# Stepwise mutation of a minibinder against a halobacterial output domain-containing protein

The target is a halobacterial output domain-containing protein from *Halogeometricum*.

Target sequence: MSNDTTTADSNAVPTNEPPRERLLHEIVSRVAEANDCGVFDLRPVSEVVDPEALEALLIASNTTMTVTFAYEGGLVRVSEAGVEFEFELD

Starting minibinder sequence: SSNNEEEVPIYARNPNGKVIEIKVKASQLTERIVELIKRLLKFFFKDDPEAYEEVVKILEELLKKAKAKQ

Folding the sequences together gives this model.
Amino acid sequence: MSNDTTTADSNAVPTNEPPRERLLHEIVSRVAEANDCGVFDLRPVSEVVDPEALEALLIASNTTMTVTFAYEGGLVRVSEAGVEFEFELD
Amino acid sequence: SSNNEEEVPIYARNPNGKVIEIKVKASQLTERIVELIKRLLKFFFKDDPEAYEEVVKILEELLKKAKAKQ
């Protein structure tokens, strides 16, 4: 009785990470690859865009919307097709 | 003459030269979608609230036009 605190609901996923982390991770991974650097060499994407609003907008639009924003010397494009990154001219 | 879906590009550049573009079909503009776009733009223009208000006026006009077509 003294150590039987295991419950059937212990296989839930961690809840301290927001669901948008997959989108943000995809963004930083694509940009880091294009810059030939590690993700820790990039500025946090949350410094250039509101990640909660971005994810909520894509969900609310059923991903038929496209959002493009400047990040790390280029443009990140998020749409139903996924995450793309292109360097800006200049 | 077409069954085309109009896309409305919302394009903005802040004083730091950074850009954001949101392409959305006019039929998708609802009060909720506009509210979320405003959140993105408010963050994007956090250093230039005058530019934010100008873009919001354009966005609100687009929402009114979209609802008028119903």
């Amino acid at each position: 009785m003294s150590n039987d605190t295991t419950t059937a609901d212990s296989n839930a996923v961690p809840t301290n990470e927001p669901p948008r982390e997959r989108l943000l991770h995809e963004i930083v991974s694509r940009v880091a690859e294009a810059n030939d650097c590690g993700v820790f060499d990039l500025r946090p994407v949350s410094e250039v865009v509101d990640p909660e609003a971005l994810e909520a907008l894509l969900i609310a639009s059923n991903t038929t919307m496209t959002v493009t924003f400047a990040y790390e010397g280029g443009l990140v494009r998020v749409s139903e097709a996924g995450v793309e990154f292109e360097f800006e001219l200049d | 003459s077409s069954n085309n879906e109009e896309e409305v590009p919302i394009y903005a550049r802040n004083p730091n030269g950074k850009v954001i573009e949101i392409k959305v079909k006019a039929s998708q503009l609802t009060e909720r979608i506009v509210e979320l776009i405003k959140r993105l733009l408010k963050f994007f223009f956090k250093d230039d609230p005058e530019a934010y208000e100008e873009v919001v006026k354009i966005l609100e006009e687009l929402l009114k036009k979209a609802k008028a077509k119903q």

Every structure and every outcome below is computed, not measured: each is a likely but unverified prediction from a structural model.

## K18I/I22H

The first step replaces a loop lysine and a strand isoleucine of the binder, and the double mutant scores below the starting design, which stays the incumbent. K18 packs against the target's A70 while lying near the like-charged R43; I18 makes only marginal contact with A70. H22 still packs on V67, as I22 does, but the neighbouring V19 loses its backbone hydrogen bond with A70. F44 gains contacts with V49 and F69, without rescuing the score. Swapping a greasy side chain for a more polar one beside V67 may contribute, though the pair cannot be separated.

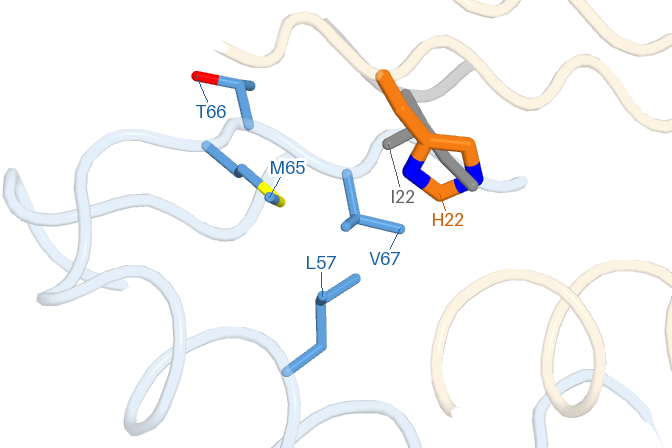
Close-up of I22H, with the old side chain in gray, the new one in orange and the target's L57, M65, T66 and V67 in blue. Dashes in these pictures mark polar contacts in a single prediction; some don't hold up in repeat predictions, and the text doesn't count them.

## F43V

This mutation in the binder's first helix is predicted to be neutral, and the incumbent is retained. F43 packs on the target's E47, V48, V49 and D50. V43 gives up E47 but still reaches the other three. Valine is smaller yet still hydrophobic, which probably suffices here.

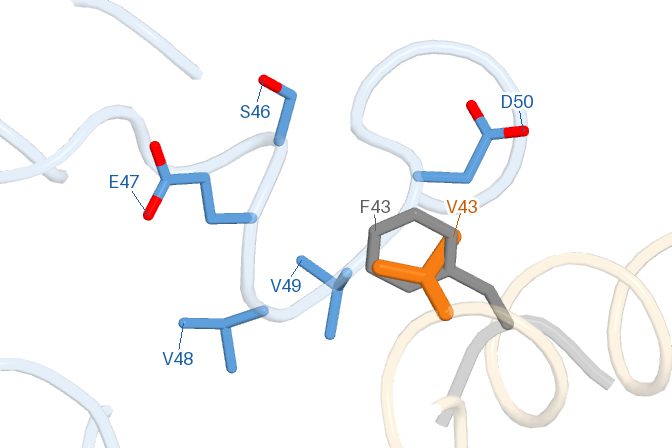
Close-up of F43V beside the target's S46, E47, V48, V49 and D50.

## I22P/L40I

With proline in the strand and isoleucine in the first helix, the modelled interface deteriorates sharply, and the incumbent stands. P22 has no lasting contact with the target, whereas I22 packs on V67. I40 exchanges D50 for L57 and keeps A53 and L54, so the helix stays engaged, and F44 again gains V49 and F69. The likelier culprit is therefore proline, which fits poorly into strands, but the two mutations are not tested apart.

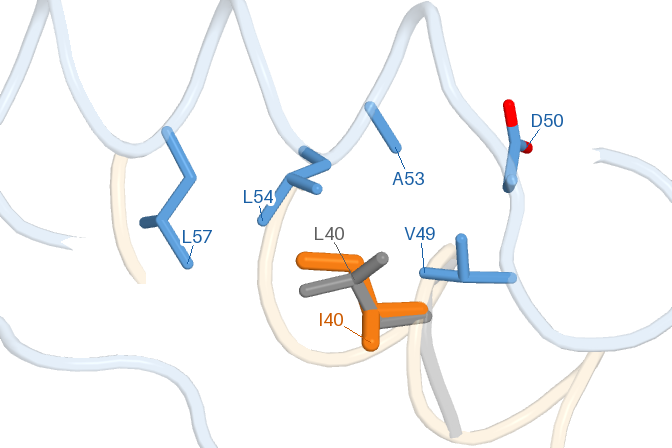
Close-up of L40I beside the target's V49, D50, A53, L54 and L57.

## E21K

Reversing the charge at this strand position leaves the prediction about level with the incumbent, which is kept. Both E21 and K21 form a backbone hydrogen bond with the target's T68. That contact does not depend on the side chain, which may explain the tolerance. The binder's Q28 loses its hydrogen bond to T64, at no visible cost.

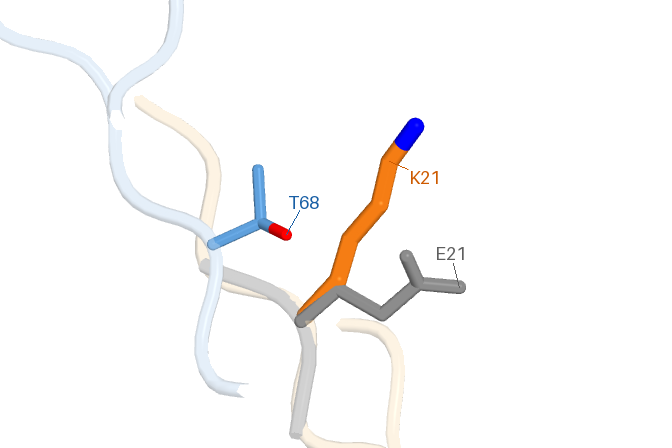
Close-up of E21K beside the target's T68.

## L36N/K46R

A helix leucine becomes asparagine and a loop lysine becomes arginine; the pair comes out ahead in the prediction and becomes the new incumbent, so both mutations are carried forward. L36 packs on the target's A56 and L57, while N36 keeps only L57. Residue 46 grazes E47 before and after. L40 adds a contact with L57, and Q28 loses its hydrogen bond to T64. These modest changes do not clearly explain the gain, nor do they show which mutation deserves the credit.

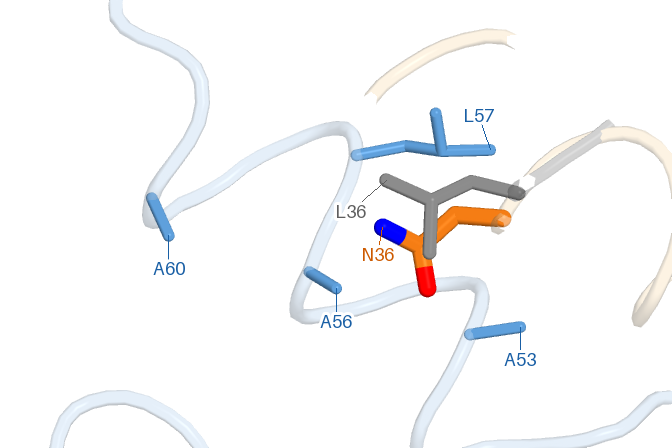
Close-up of L36N beside the target's A53, A56, L57 and A60.

## I33V/F43V

Trimming two hydrophobic residues of the first helix yields no appreciable change, so the incumbent remains. I33 packs on the target's L57 and T63; V33 keeps L57 alone. V43 loses E47 but packs on V48, V49 and D50. Elsewhere, I20 gains F69, N36 gains A53 and R39 gains D50. Both valines remain hydrophobic, which may be why the loss of bulk is tolerated, although opposing effects could also cancel.

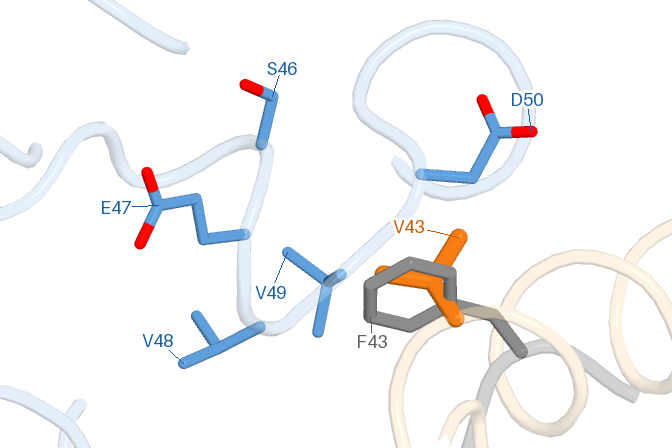
Close-up of F43V beside the target's S46, E47, V48, V49 and D50.

## K65R

In the binder's second helix, this exchange of one positive residue for another is predicted to be neutral, and the incumbent is unchanged. Neither K65 nor R65 has a steady contact with the target, so a flat result is unsurprising.

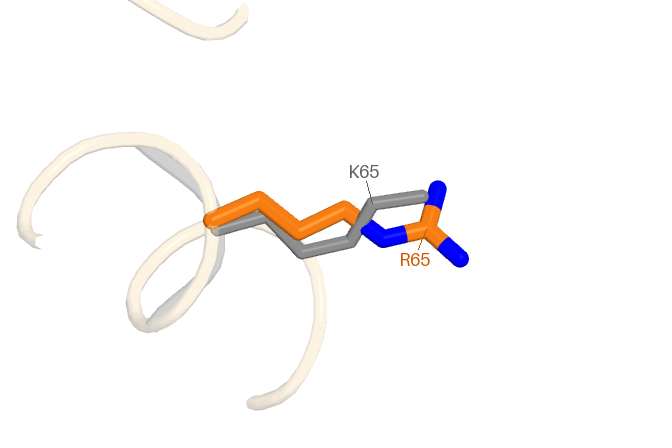
Close-up of K65R, with no target residue close enough to be drawn.

## K25N/R32Y

One mutation falls in the second strand and the other in the first helix; together they score level with the incumbent, which is not replaced. Residue 25 only grazes the target's T64, as lysine or as asparagine. R32 has no steady contact, and Y32 merely skims A56 and A60. The added aromatic ring finds little to pack against, which probably explains the lack of benefit.

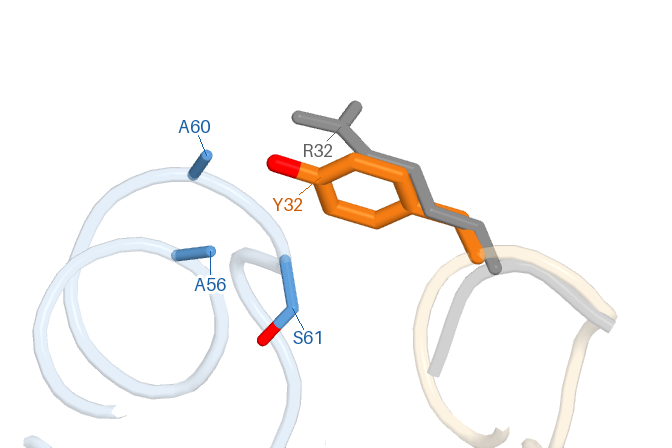
Close-up of R32Y beside the target's A56, A60 and S61.

## R13I

Exchanging this charged residue of the first strand for a hydrophobic one makes no real difference in the prediction, and the incumbent holds. Position 13 has no steady target contact in either form, so its side chain probably has little influence on the interface.

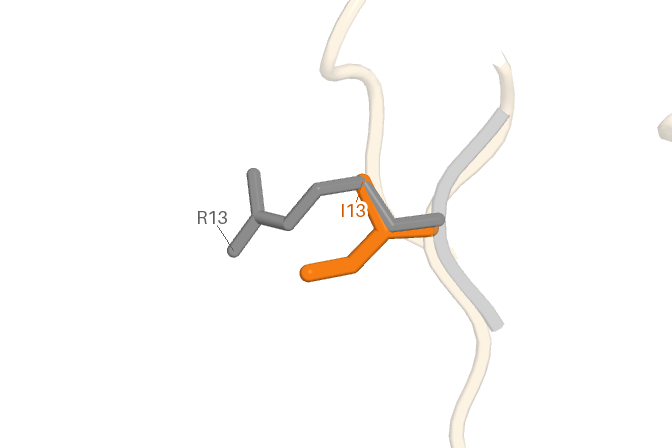
Close-up of R13I, with no target residue close enough to be drawn.

## R39M

Here a charged residue of the first helix becomes neutral, and the mutation is predicted to weaken binding; the incumbent is kept. R39 forms a salt bridge with the target's D50 and E52 and packs on A53. M39 preserves the A53 contact but, being uncharged, cannot form the salt bridge. That loss is the probable reason for the decline.

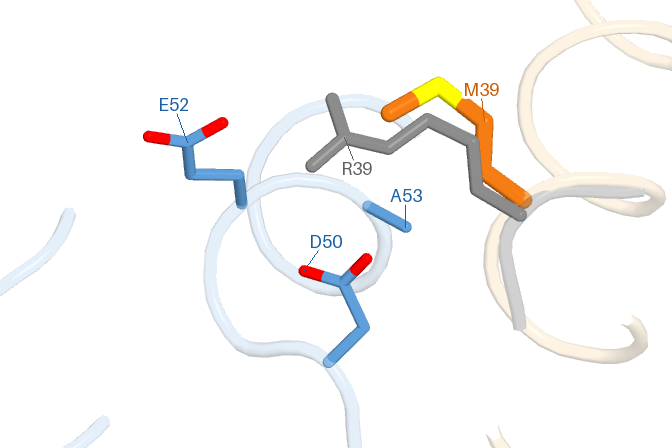
Close-up of R39M beside the target's D50, E52 and A53.

## K18R

At the loop position already tried as isoleucine, arginine scores below the incumbent and is not adopted. K18 packs on the target's A70. R18 leaves A70, makes a hydrogen bond to the backbone of E47 and packs on V48, but comes close to the like-charged R43. The new contacts evidently do not compensate in the model, perhaps because of that repulsion and the lost A70 packing.

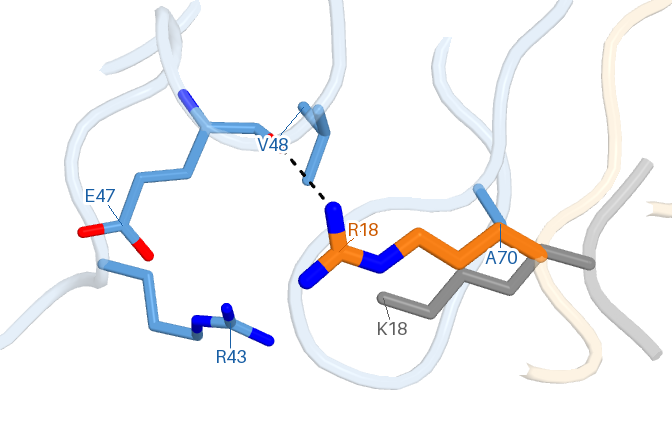
Close-up of K18R beside the target's R43, E47, V48 and A70.

## R39K

Lysine at position 39 is predicted to be about as good as the incumbent's arginine, and the incumbent stays in place. The salt bridge of R39 with the target's D50 and E52 gives way to light contact with D50 and A53. Unlike methionine, lysine keeps the positive charge, and this may be enough beside two acidic residues.

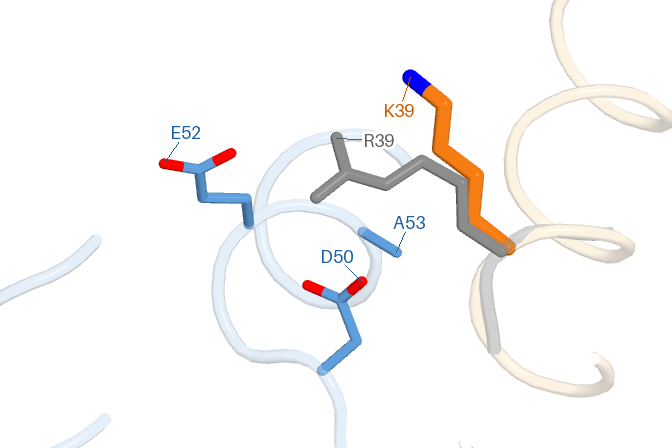
Close-up of R39K beside the target's D50, E52 and A53.

## I22V/E50K

This step shortens a strand isoleucine and reverses a charge in the second helix, with a neutral predicted result; the incumbent carries on. V22 packs on the target's V67 just as I22 does, and position 50 has no steady contact in either form. R39 loses its packing on A53, and L40 its packing on D50. Valine is still hydrophobic, which plausibly preserves what matters at position 22.

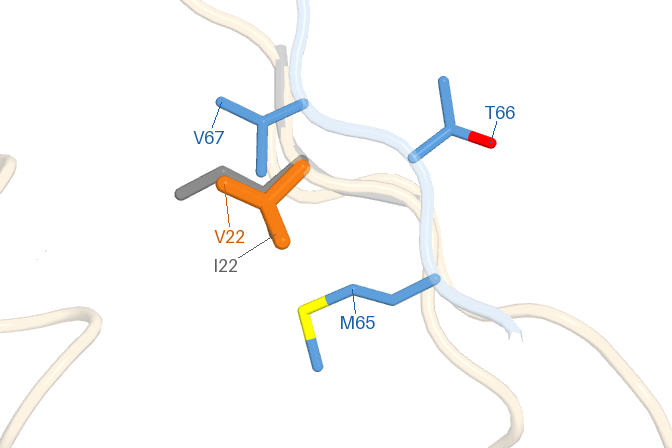
Close-up of I22V beside the target's M65, T66 and V67.

## I33L

Although it is hydrophobic and the same size as isoleucine, leucine at this helix position comes out behind in the prediction, and the incumbent is retained. I33 packs firmly on the target's L57 and T63. L33 touches L57, S61, T63 and M65 only lightly. Its different branching probably suits this spot less well.

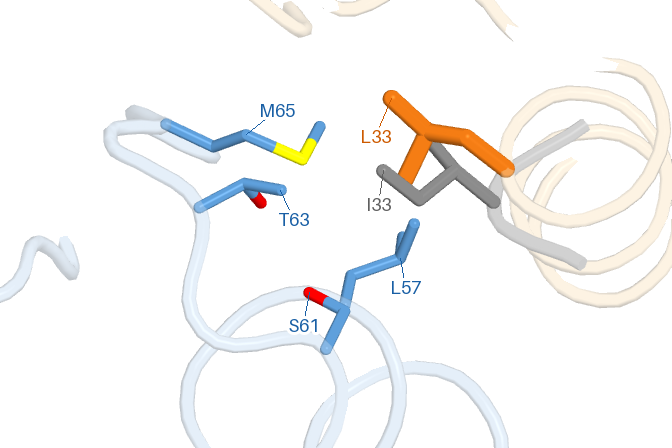
Close-up of I33L beside the target's L57, S61, T63 and M65.

## E21R/I33S

A strand charge reversal combined with a polar replacement in the helix scores below the incumbent, which is not displaced. R21 keeps the backbone hydrogen bond with the target's T68. S33, however, only brushes L57 and M65, where I33 packs on L57 and T63. The small, polar serine is the likelier cause, although R21 is not tested alone.

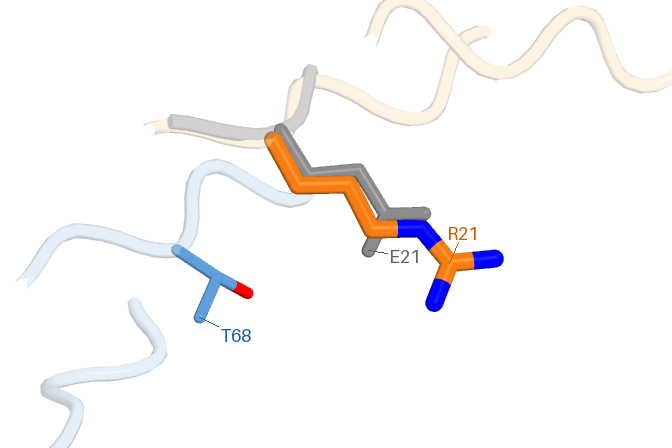
Close-up of E21R beside the target's T68.

## K18A/I33L

Alanine in the loop and leucine in the helix together make the modelled interface deteriorate, so the incumbent survives. A18 barely reaches the target's A70. L33 packs on L57 but no longer on T63. I20 gains V67 and F69, while R39 loses its salt bridge with D50 and L40 its packing there. I33L already scores worse alone; how much K18A adds is unknown.

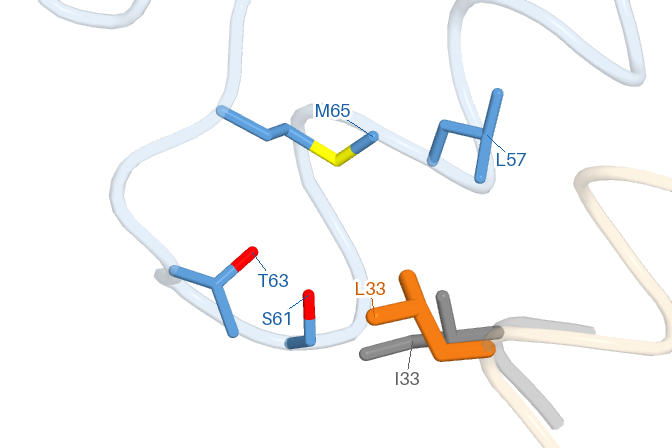
Close-up of I33L beside the target's L57, S61, T63 and M65.

## E21K/V24I

Two strand mutations, one changing charge and one adding bulk, leave the score essentially where it was, and the incumbent is kept. K21 maintains the backbone hydrogen bond with the target's T68, and I24 packs on M65 as V24 does. Preserved contacts fit the neutral result.

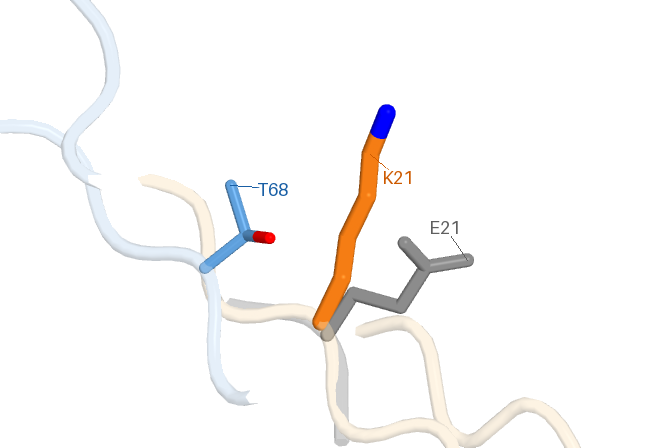
Close-up of E21K beside the target's T68.

## L40S

Replacing this helix leucine with serine is predicted to strengthen binding, and L40S joins L36N and K46R in the new incumbent. L40 packs on the target's D50, A53, L54 and L57; S40 keeps only L57. The whole pose shifts: E7 gains a hydrogen bond to T66, while I20 gains a backbone hydrogen bond with T68 and packs on F69. In exchange, K18 loses A70, and N36 and I37 lose L57. The smaller side chain may permit a better overall arrangement, but the contacts do not prove it.

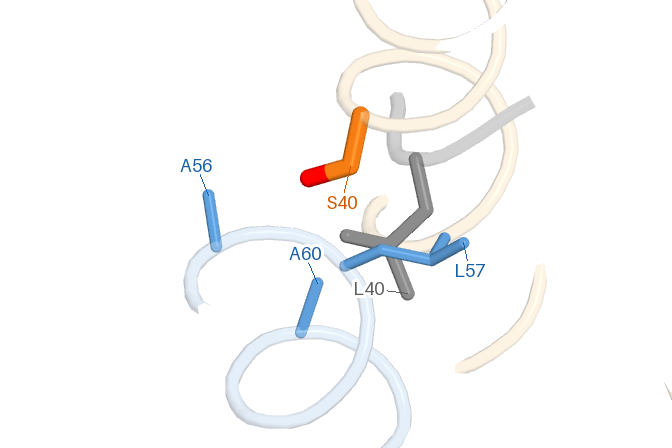
Close-up of L40S, with the old binder laid onto the new pose, beside the target's A56, L57 and A60.

## The final design

The best design overall carries L36N, K46R and L40S, and is predicted to bind better than the starting one.

Final minibinder sequence: SSNNEEEVPIYARNPNGKVIEIKVKASQLTERIVENIKRSLKFFFRDDPEAYEEVVKILEELLKKAKAKQ

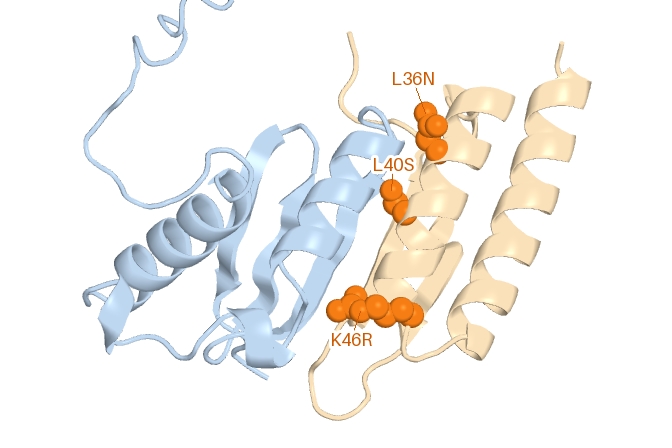
The whole final complex, with the target in pale blue, the binder in pale orange and the side chains that differ from the start as orange spheres.

## What this target wants from a binder

The predictions favor a binder strand paired with the target's T64, T66 and T68. In the final model, I20, E21, K23 and K25 supply backbone hydrogen bonds there. Position 21 accepts either charge, at least as glutamate or lysine. Position 22 should stay hydrophobic: valine is tolerated, while the pairs containing histidine or proline fare worse, proline's dramatically. Position 24 takes valine or isoleucine.

On the first helix, position 33 favors isoleucine, with valine apparently acceptable; leucine is worse, and serine probably is too. Position 39 calls for a positive charge near D50 and E52, and position 43 tolerates valine in place of phenylalanine. More grease is not always better: serine at 40 is favored on its own evidence, whereas asparagine at 36 is supported only together with K46R. In the final model R46 forms a salt bridge with D50, a reasonable role for a positive residue there.

Lysine remains the best choice tried at loop position 18, though its contact with A70 disappears in the final pose. Changes at positions without steady target contact, such as 13 and 65, are predicted to achieve little.